Interviewer: What is the target?

Designer: It is bacterial 2-C-methyl-D-erythritol 2,4-cyclodiphosphate synthase, an enzyme in the pathway that makes isoprenoid precursors. The site is one face of a helix and the loop that follows it, and the binder is an 82-residue minibinder with three helices. All structures and binding effects here come from computation, not measurement.

Interviewer: The target sequence is: MYKVGIGYDVHQLKVGESLILGGVDIEFDKGIEGHSDGDVLVHSIIDSILGASSNGDLGKYFPSSDPKWKDCSSLKMLNIIYKDLIQGNYKIEHIDAVVILQQPNVSRYIDEMKSNILDTLNAIDFTISIKATTTDRLGFIGEGKGIACQAITTLIENR

The starting binder is: SRAMELVLQYKQIMRAMAREVLRKARDGEELRRMAEELKESGIIIIRKLVREADEEDREEVRRRMEAFLEKVLERLREIAAQ

This is the structural model for those sequences.
């Protein structure tokens, strides 16, 4: 049986912080401060997987109040979710994601983002699509104050 | 870097080949046979791509590509056993 989940994550961009997307350190003067590495792309993918499997959201498994997850990489969180909840119960059919930011242009990093995520999921049997877009300088993202990601995951129940 | 680009290229090629094996294989016996063919192709591709790397990077690039090939083969064997 096919199941579909969505994920959405948004963060403020702050001067002097690192910008990590798909496990890649993006060259830019702003980034995301947070309890984890602030990887909004991986967070949205985690939530899409959790949604497709009816397992809640990222905060259920990695609450910001728990110091165990301080400075934990988001790819490690993805690996934990995959191994604990998905492996053996589902096959991942496809992941489609979009990074929504005005600056910088991230196109040269997309192949590395894909490879990092596929490596984390030990994936040889499905594909991932990652895209980027701006908001045409509109709103807080277009003004360079924030970044968002959306993701969709399709799972197939193992039988 | 050029070394990183070659490793990413290798991974993309091997994932595409593995997906094709999984699409075409009708049972575990056929999958194991096709995985051996994939292994042979994967070794040849390593040789070709490593030559494109700068001499100082070749050993590291080769190690990363070989490690990835082993991960692909291990995953295919797990699927064949299902």
């Amino acid at each position: 049986m096919y199941k579909v989940g969505i994920g959405y994550d948004v963060h403020q961009l702050k001067v002097g912080e690192s910008l990590i997307l798909g496990g890649v350190d993006i060259e830019f003067d702003k980034g995301i401060e947070g309890h984890s590495d602030g990887d909004v792309l991986v967070h949205s993918i985690i939530d899409s997987i959790l949604g497709a499997s009816s397992n809640g959201d990222l905060g259920k498994y990695f609450p910001s109040s728990d110091p165990k997850w301080k400075d934990c990489s988001s790819l490690k969180m993805l690996n934990i979710i995959y191994k604990d909840l998905i492996q053996g119960n589902y096959k991942i059919e496809h992941i489609d994601a979009v990074v929504i930011l005005q600056q910088p242009n991230v196109s040269r990093y997309i192949d590395e983002m894909k490879s990092n995520i596929l490596d984390t999921l030990n994936a040889i049997d499905f594909t991932i699509s990652i895209k980027a877009t701006t908001t045409d300088r509109l709103g807080f993202i277009g003004e360079g104050k924030g970044i968002a990601c959306q993701a969709i995951t399709t799972l197939i129940e193992n039988r | 870097s050029r070394a990183m680009e070659l490793v990413l290229q290798y991974k993309q090629i091997m994932r595409a080949m593995a997906r094709e094996v999984l699409r075409k294989a009708r049972d575990g016996e056929e999958l194991r046979r096709m995985a051996e063919e994939l292994k042979e192709s994967g070794i040849i591709i390593i040789r070709k791509l490593v030559r494109e790397a700068d001499e100082e990077d070749r050993e590291e690039v080769r190690r990363r590509m070989e490690a990835f090939l082993e991960k692909v083969l291990e995953r295919l064997r797990e699927i064949a056993a299902q």

How do they meet?

Designer: The target helix offers D111, E112, S115, L118 and D119, and the loop runs from N122 to T127. It is an acidic surface with some hydrophobic side chains. On the binder's first helix, L8 rests against target E112, K11 and R15 form salt bridges with D119, and R15 also lies against L118. Further along, R19 meets target D125 and T127, and L22 meets D125. Target I124 is surrounded by the binder's A18 and L22, together with R75 and L76 from the third helix.

Interviewer: Each variant is built on the running best and compared with it, beginning with this design. What does M4->R do?

Designer: The modelled interface improves, and this becomes the running best. Position 4, near the start of the first helix, only grazes target E112 with either side chain, so the contacts don't explain the gain. A positive charge near an acidic surface is a plausible reason.

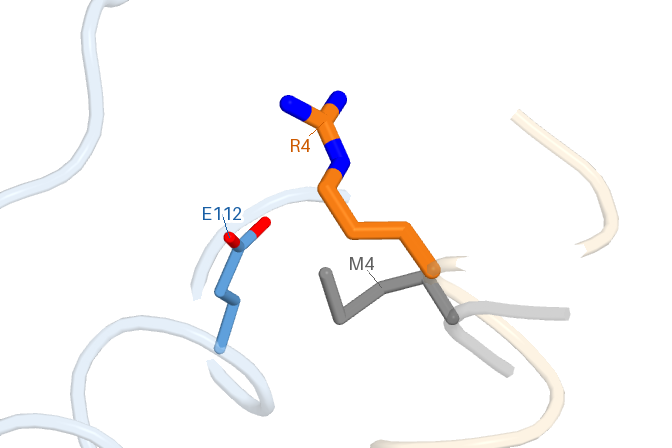
M4->R beside target E112, with the old side chain in gray, the new one in orange and target residues in blue. Each close-up shows one of several predicted models, with close polar atoms joined by dashes; the text follows the consensus of the predictions, so the two can differ.

Interviewer: And R15->A, further along that helix?

Designer: It is strongly disfavored by the calculation. R15 hydrogen-bonds to target S115, including its backbone, lies against L118 and pairs with D119. With alanine, the binder can no longer be placed reliably on the target. Arginine probably suits this spot because its long stem covers a hydrophobic neighbor while its charged tip reaches polar partners, and a methyl group cannot do the same. R15 stays.

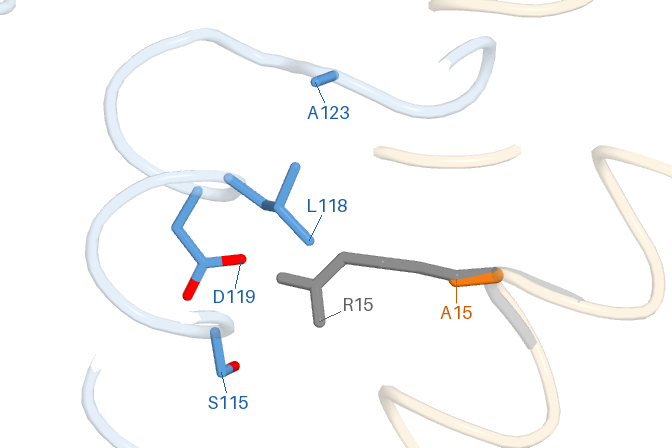
R15->A laid onto the earlier design's pose, with target S115, L118, D119 and A123.

Interviewer: What about Q12->M + R19->M + K71->S?

Designer: Together they are predicted to stabilize the complex, and all three carry forward. On the first helix, M12 settles against target D111, which glutamine only brushed, and M19 lies against F126, where arginine met D125 and T127. On the third helix, S71 gives up the lysine's hydrogen bond to the backbone of target D119. The added nonpolar contact may outweigh that loss, but this variant can't assign credit to any one swap.

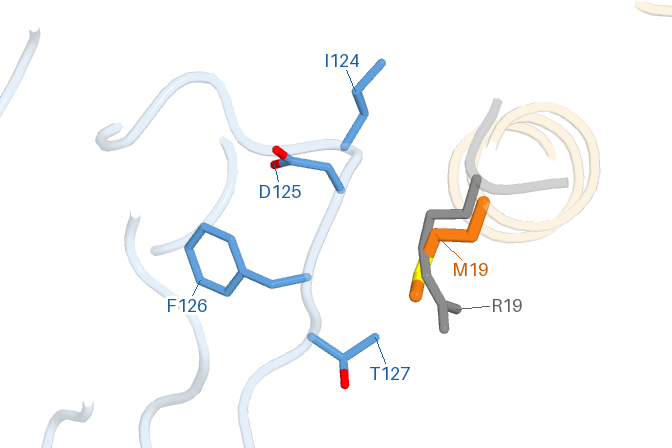
R19->M near target I124, D125, F126 and T127.

Interviewer: How does K11->Q + M12->R + L22->R fare?

Designer: The modelled interface deteriorates sharply, and no dependable bound arrangement emerges. All three positions are on the first helix. Glutamine removes the charge K11 uses to pair with target D119, while the arginines replace nonpolar side chains resting against D111 in one case and I124 and D125 in the other. Any of these could be responsible, and the set is dropped.

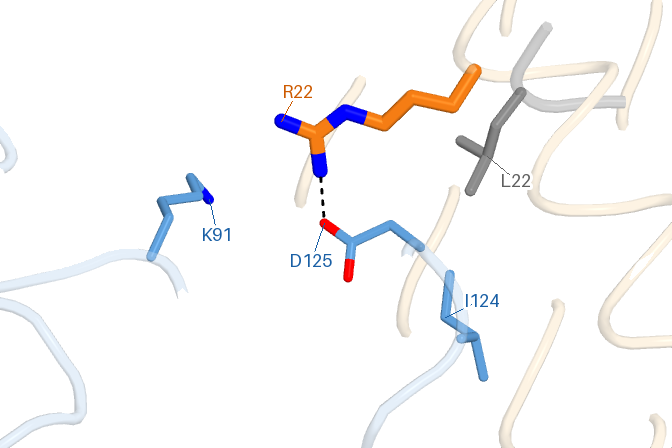
L22->R with target K91, I124 and D125.

Interviewer: What happens with F68->L, on the third helix?

Designer: It is predicted to be highly deleterious, so F68 stays. The phenylalanine only skims target D119, and leucine makes no lasting contact. The larger changes are elsewhere: binder K11 gains a hydrogen bond to target S115, but R15 loses its hydrogen bonds to that serine and M12 loses its contact with D111. My inference is that the ring helps hold the first helix in position.

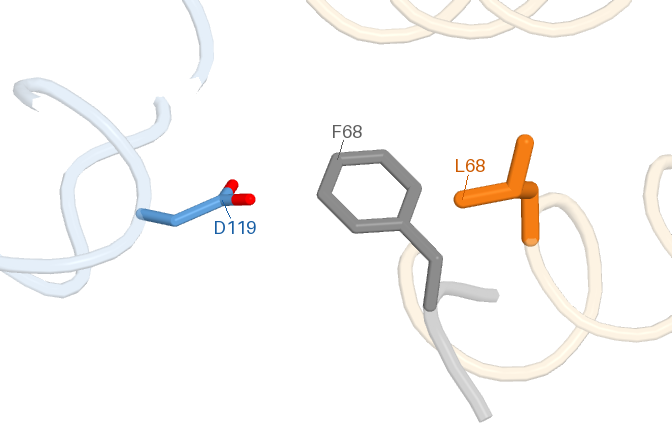
F68->L near target D119.

Interviewer: And I79->F, near the end of that helix?

Designer: That swap is computed to be favorable and joins the running best. Isoleucine hardly reaches target I124, whereas phenylalanine lies against both I124 and D125. Binder R75 also gains contact with target N122 and a hydrogen bond to its backbone. The larger ring seems to fill space beside the loop and may help its neighbor settle.

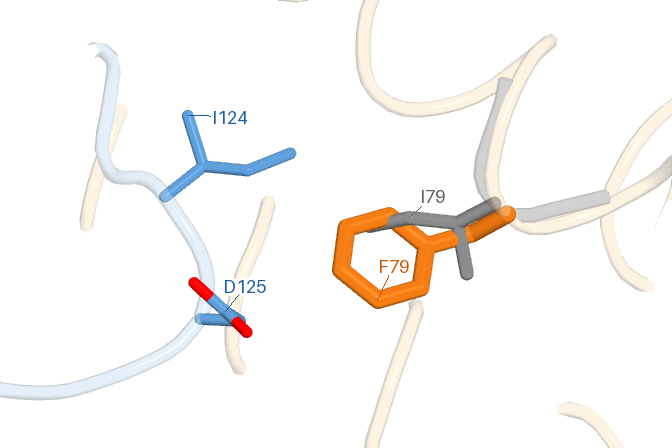
I79->F beside target I124 and D125.

Interviewer: What does the calculation make of E52->Q?

Designer: It is predicted to be neutral, and the running best is unchanged. Position 52 is on the second helix, and neither side chain keeps any contact with the target, so the charge there appears to matter little.

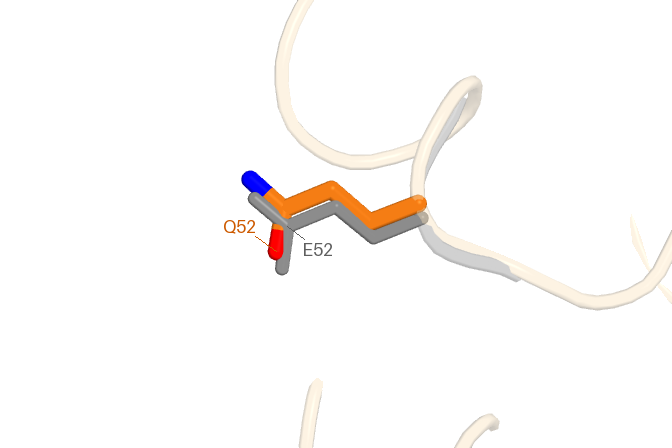
E52->Q, with no target residue close enough to be drawn.

Interviewer: What about R75->A, on the third helix?

Designer: The calculation disfavors it heavily, and the arginine is kept. Alanine still touches target I124, but the contact with N122 and the hydrogen bond to its backbone disappear. That suggests the position needs reach and a hydrogen-bond donor, beyond simply touching I124.

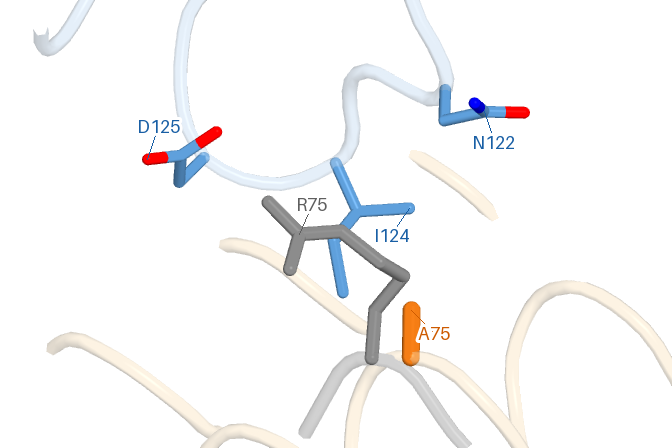
R75->A with target N122, I124 and D125.

Interviewer: Suppose position 19 returns to its original residue, with M19->R?

Designer: The modelled interface is essentially unchanged, so methionine remains. In the running best it lies along target D125, F126 and T127, and arginine keeps the first two. Both side chains are long and flexible, which may be enough here. It also suggests that position 19 was not the main source of the earlier three-swap gain, although the surrounding design has changed since.

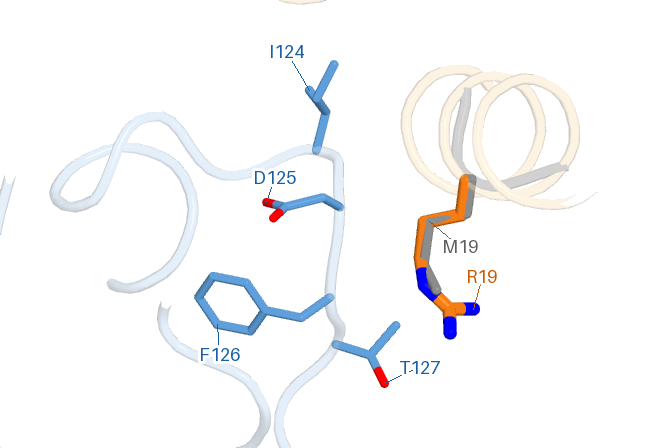
M19->R alongside target I124, D125, F126 and T127.

Interviewer: And D54->Y?

Designer: The calculation neither favors nor disfavors it, and it isn't adopted. Position 54 is in the binder loop between the second and third helices. Like the aspartate, the tyrosine finds no stable partner on the target.

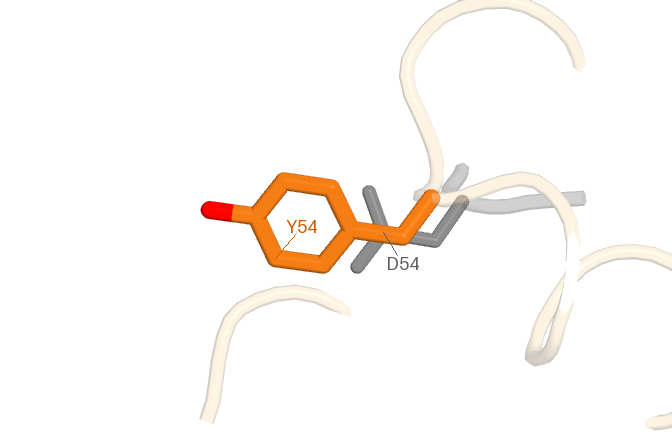
D54->Y, with no target residue within drawing range.

Interviewer: How about V21->I, on the first helix?

Designer: This is predicted to be neutral too, so valine stays. Although it is next to binder L22, position 21 doesn't engage the target with either side chain. The binder appears to accommodate the extra carbon.

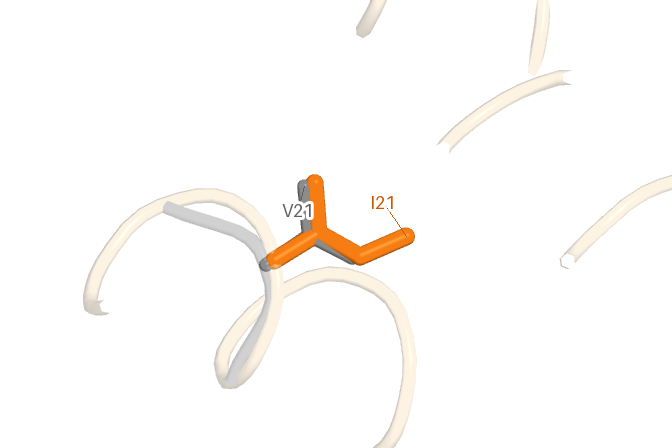
V21->I, with no target residue near enough to show.

Interviewer: What comes of K11->V + M19->L + L76->S?

Designer: The combination is computed to be very unfavorable and is discarded. The binder has no reliable placement, so there are no new contacts to read. Valine cannot make K11's salt bridge with target D119, leucine changes the shape lying along D125 to T127, and serine removes L76's hydrophobic cover from I124. Both variants that replace K11 fare badly in the predictions, but each has other swaps, so the lysine's role remains unproven.

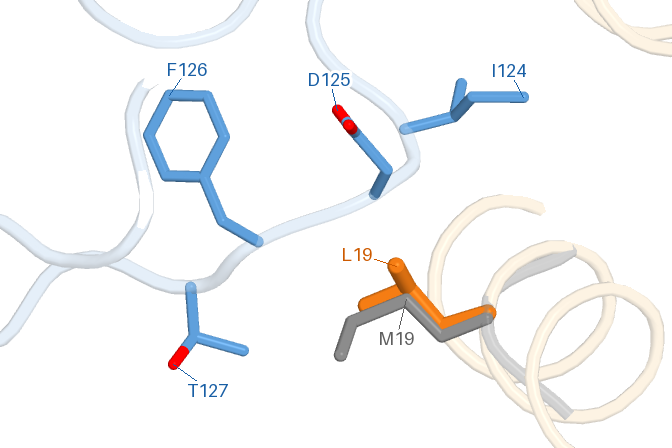
M19->L laid onto the earlier design's pose, with target I124, D125, F126 and T127.

Interviewer: What does L8->Q do, early in the first helix?

Designer: It is predicted to destabilize the complex substantially, and leucine is retained. L8 now rests against both target D111 and E112, while glutamine keeps only E112. Acidic residues have nonpolar carbons beneath their charged ends, and leucine probably fits against those better than a polar side chain does.

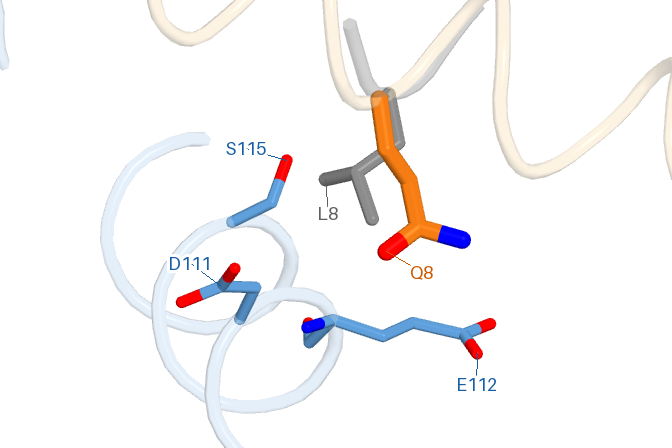
L8->Q near target D111, E112 and S115.

Interviewer: And F79->E?

Designer: The modelled interface deteriorates, so the phenylalanine stays. The ring's contacts with target I124 and D125 are lost, and the glutamate puts a negative charge close to D125. Lost packing and charge repulsion probably both contribute.

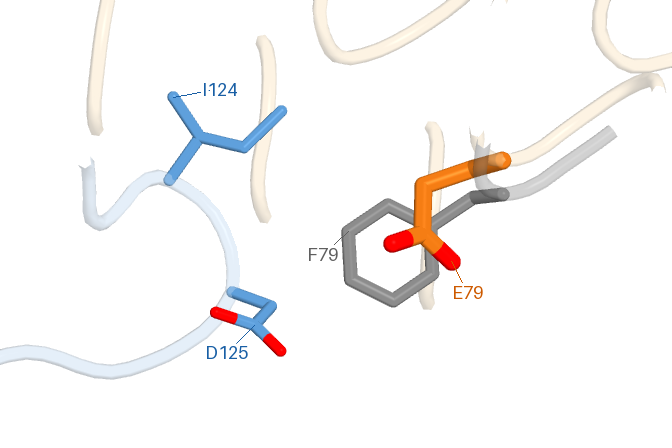
F79->E beside target I124 and D125.

Interviewer: What about E55->G, at the start of the third helix?

Designer: It makes no appreciable difference to the calculation and isn't carried forward. Neither residue has a persistent contact with the target. Glycine can weaken a helix, but it is often tolerated this near an end.

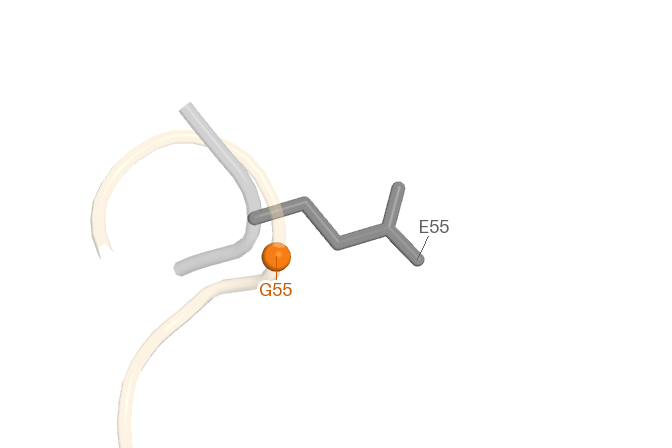
E55->G, with no target residue close enough to appear.

Interviewer: How does L8->E compare with the running best?

Designer: It is predicted to be markedly deleterious, so L8 remains. Glutamate makes a hydrogen bond to target S115 but gives up the contacts with D111 and E112, and binder R15 no longer presses against S115. A negative charge may be unwelcome here. However, uncharged glutamine is also strongly disfavored, so the likelier shared cause is the loss of leucine's nonpolar fit.

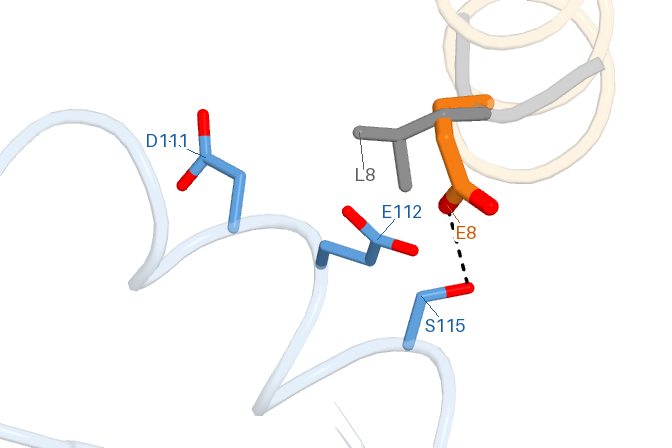
L8->E with target D111, E112 and S115.

Interviewer: And A18->V, on the first helix?

Designer: It is disfavored by the calculation, and alanine is kept. Both residues touch target I124, so the contacts alone don't account for this. Valine may crowd a tight space, and its branched side chain is also less suited to a helix.

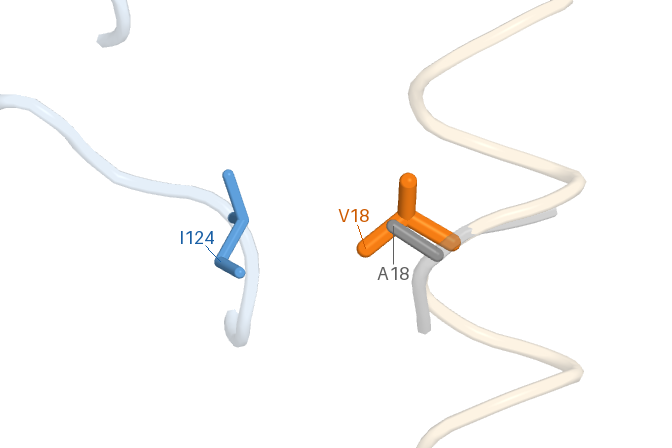
A18->V against target I124.

Interviewer: What happens with V72->P, in the third helix?

Designer: The modelled interface deteriorates severely, and valine stays. Either residue makes only glancing contact with target I124, which points to an indirect cause. Proline lacks the backbone NH needed for helical hydrogen bonding, and it could distort the helix that carries R75, L76 and F79.

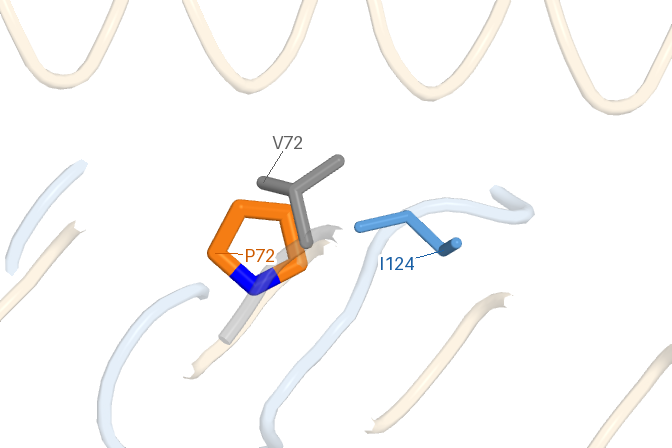
V72->P near target I124.

Interviewer: Which design comes out best overall?

Designer: It is the one carrying M4->R + Q12->M + R19->M + K71->S + I79->F. It is strongly favored over the start by the calculation, and its interface is predicted with confidence. In this model, binder R4 forms a salt bridge with target E112.

Its sequence is: SRARELVLQYKMIMRAMAMEVLRKARDGEELRRMAEELKESGIIIIRKLVREADEEDREEVRRRMEAFLESVLERLREFAAQ

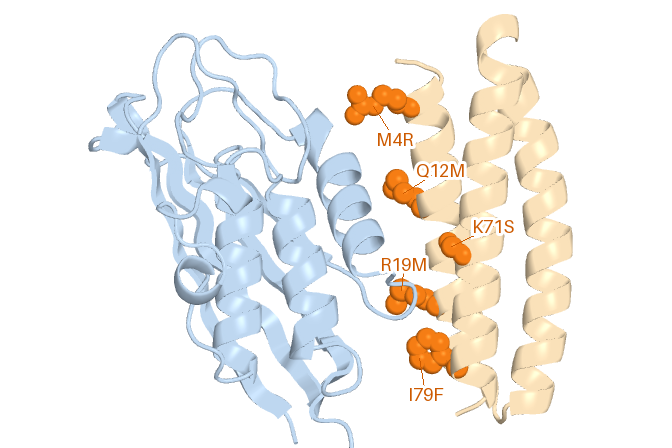
The whole final complex, with the target in pale blue, the binder in pale orange and the side chains that differ from the start as orange spheres.

Interviewer: So what does this target want from a binder?

Designer: Along the target helix, the predictions favor positive charges interleaved with nonpolar side chains. Binder R15 is central, engaging target S115, L118 and D119, and R4 complements E112. Position 8 does best with leucine against D111 and E112. K11 and M12 also contribute contacts, though neither is changed in isolation.

At the target loop, they favor hydrophobic cover around I124, with a small residue at binder position 18, an aromatic ring at 79 and the leucines at 22 and 76, which are likewise not varied alone. R75 supplies a hydrogen bond to the backbone of target N122, and position 19 accepts methionine or arginine.

They disfavor trimming R15 or R75 to alanine, putting glutamine or glutamate at 8, placing an acid at 79 beside target D125, and enlarging A18 to valine. They also disfavor leucine at 68 and proline at 72, positions that scarcely meet the target but probably keep the binding helices in place.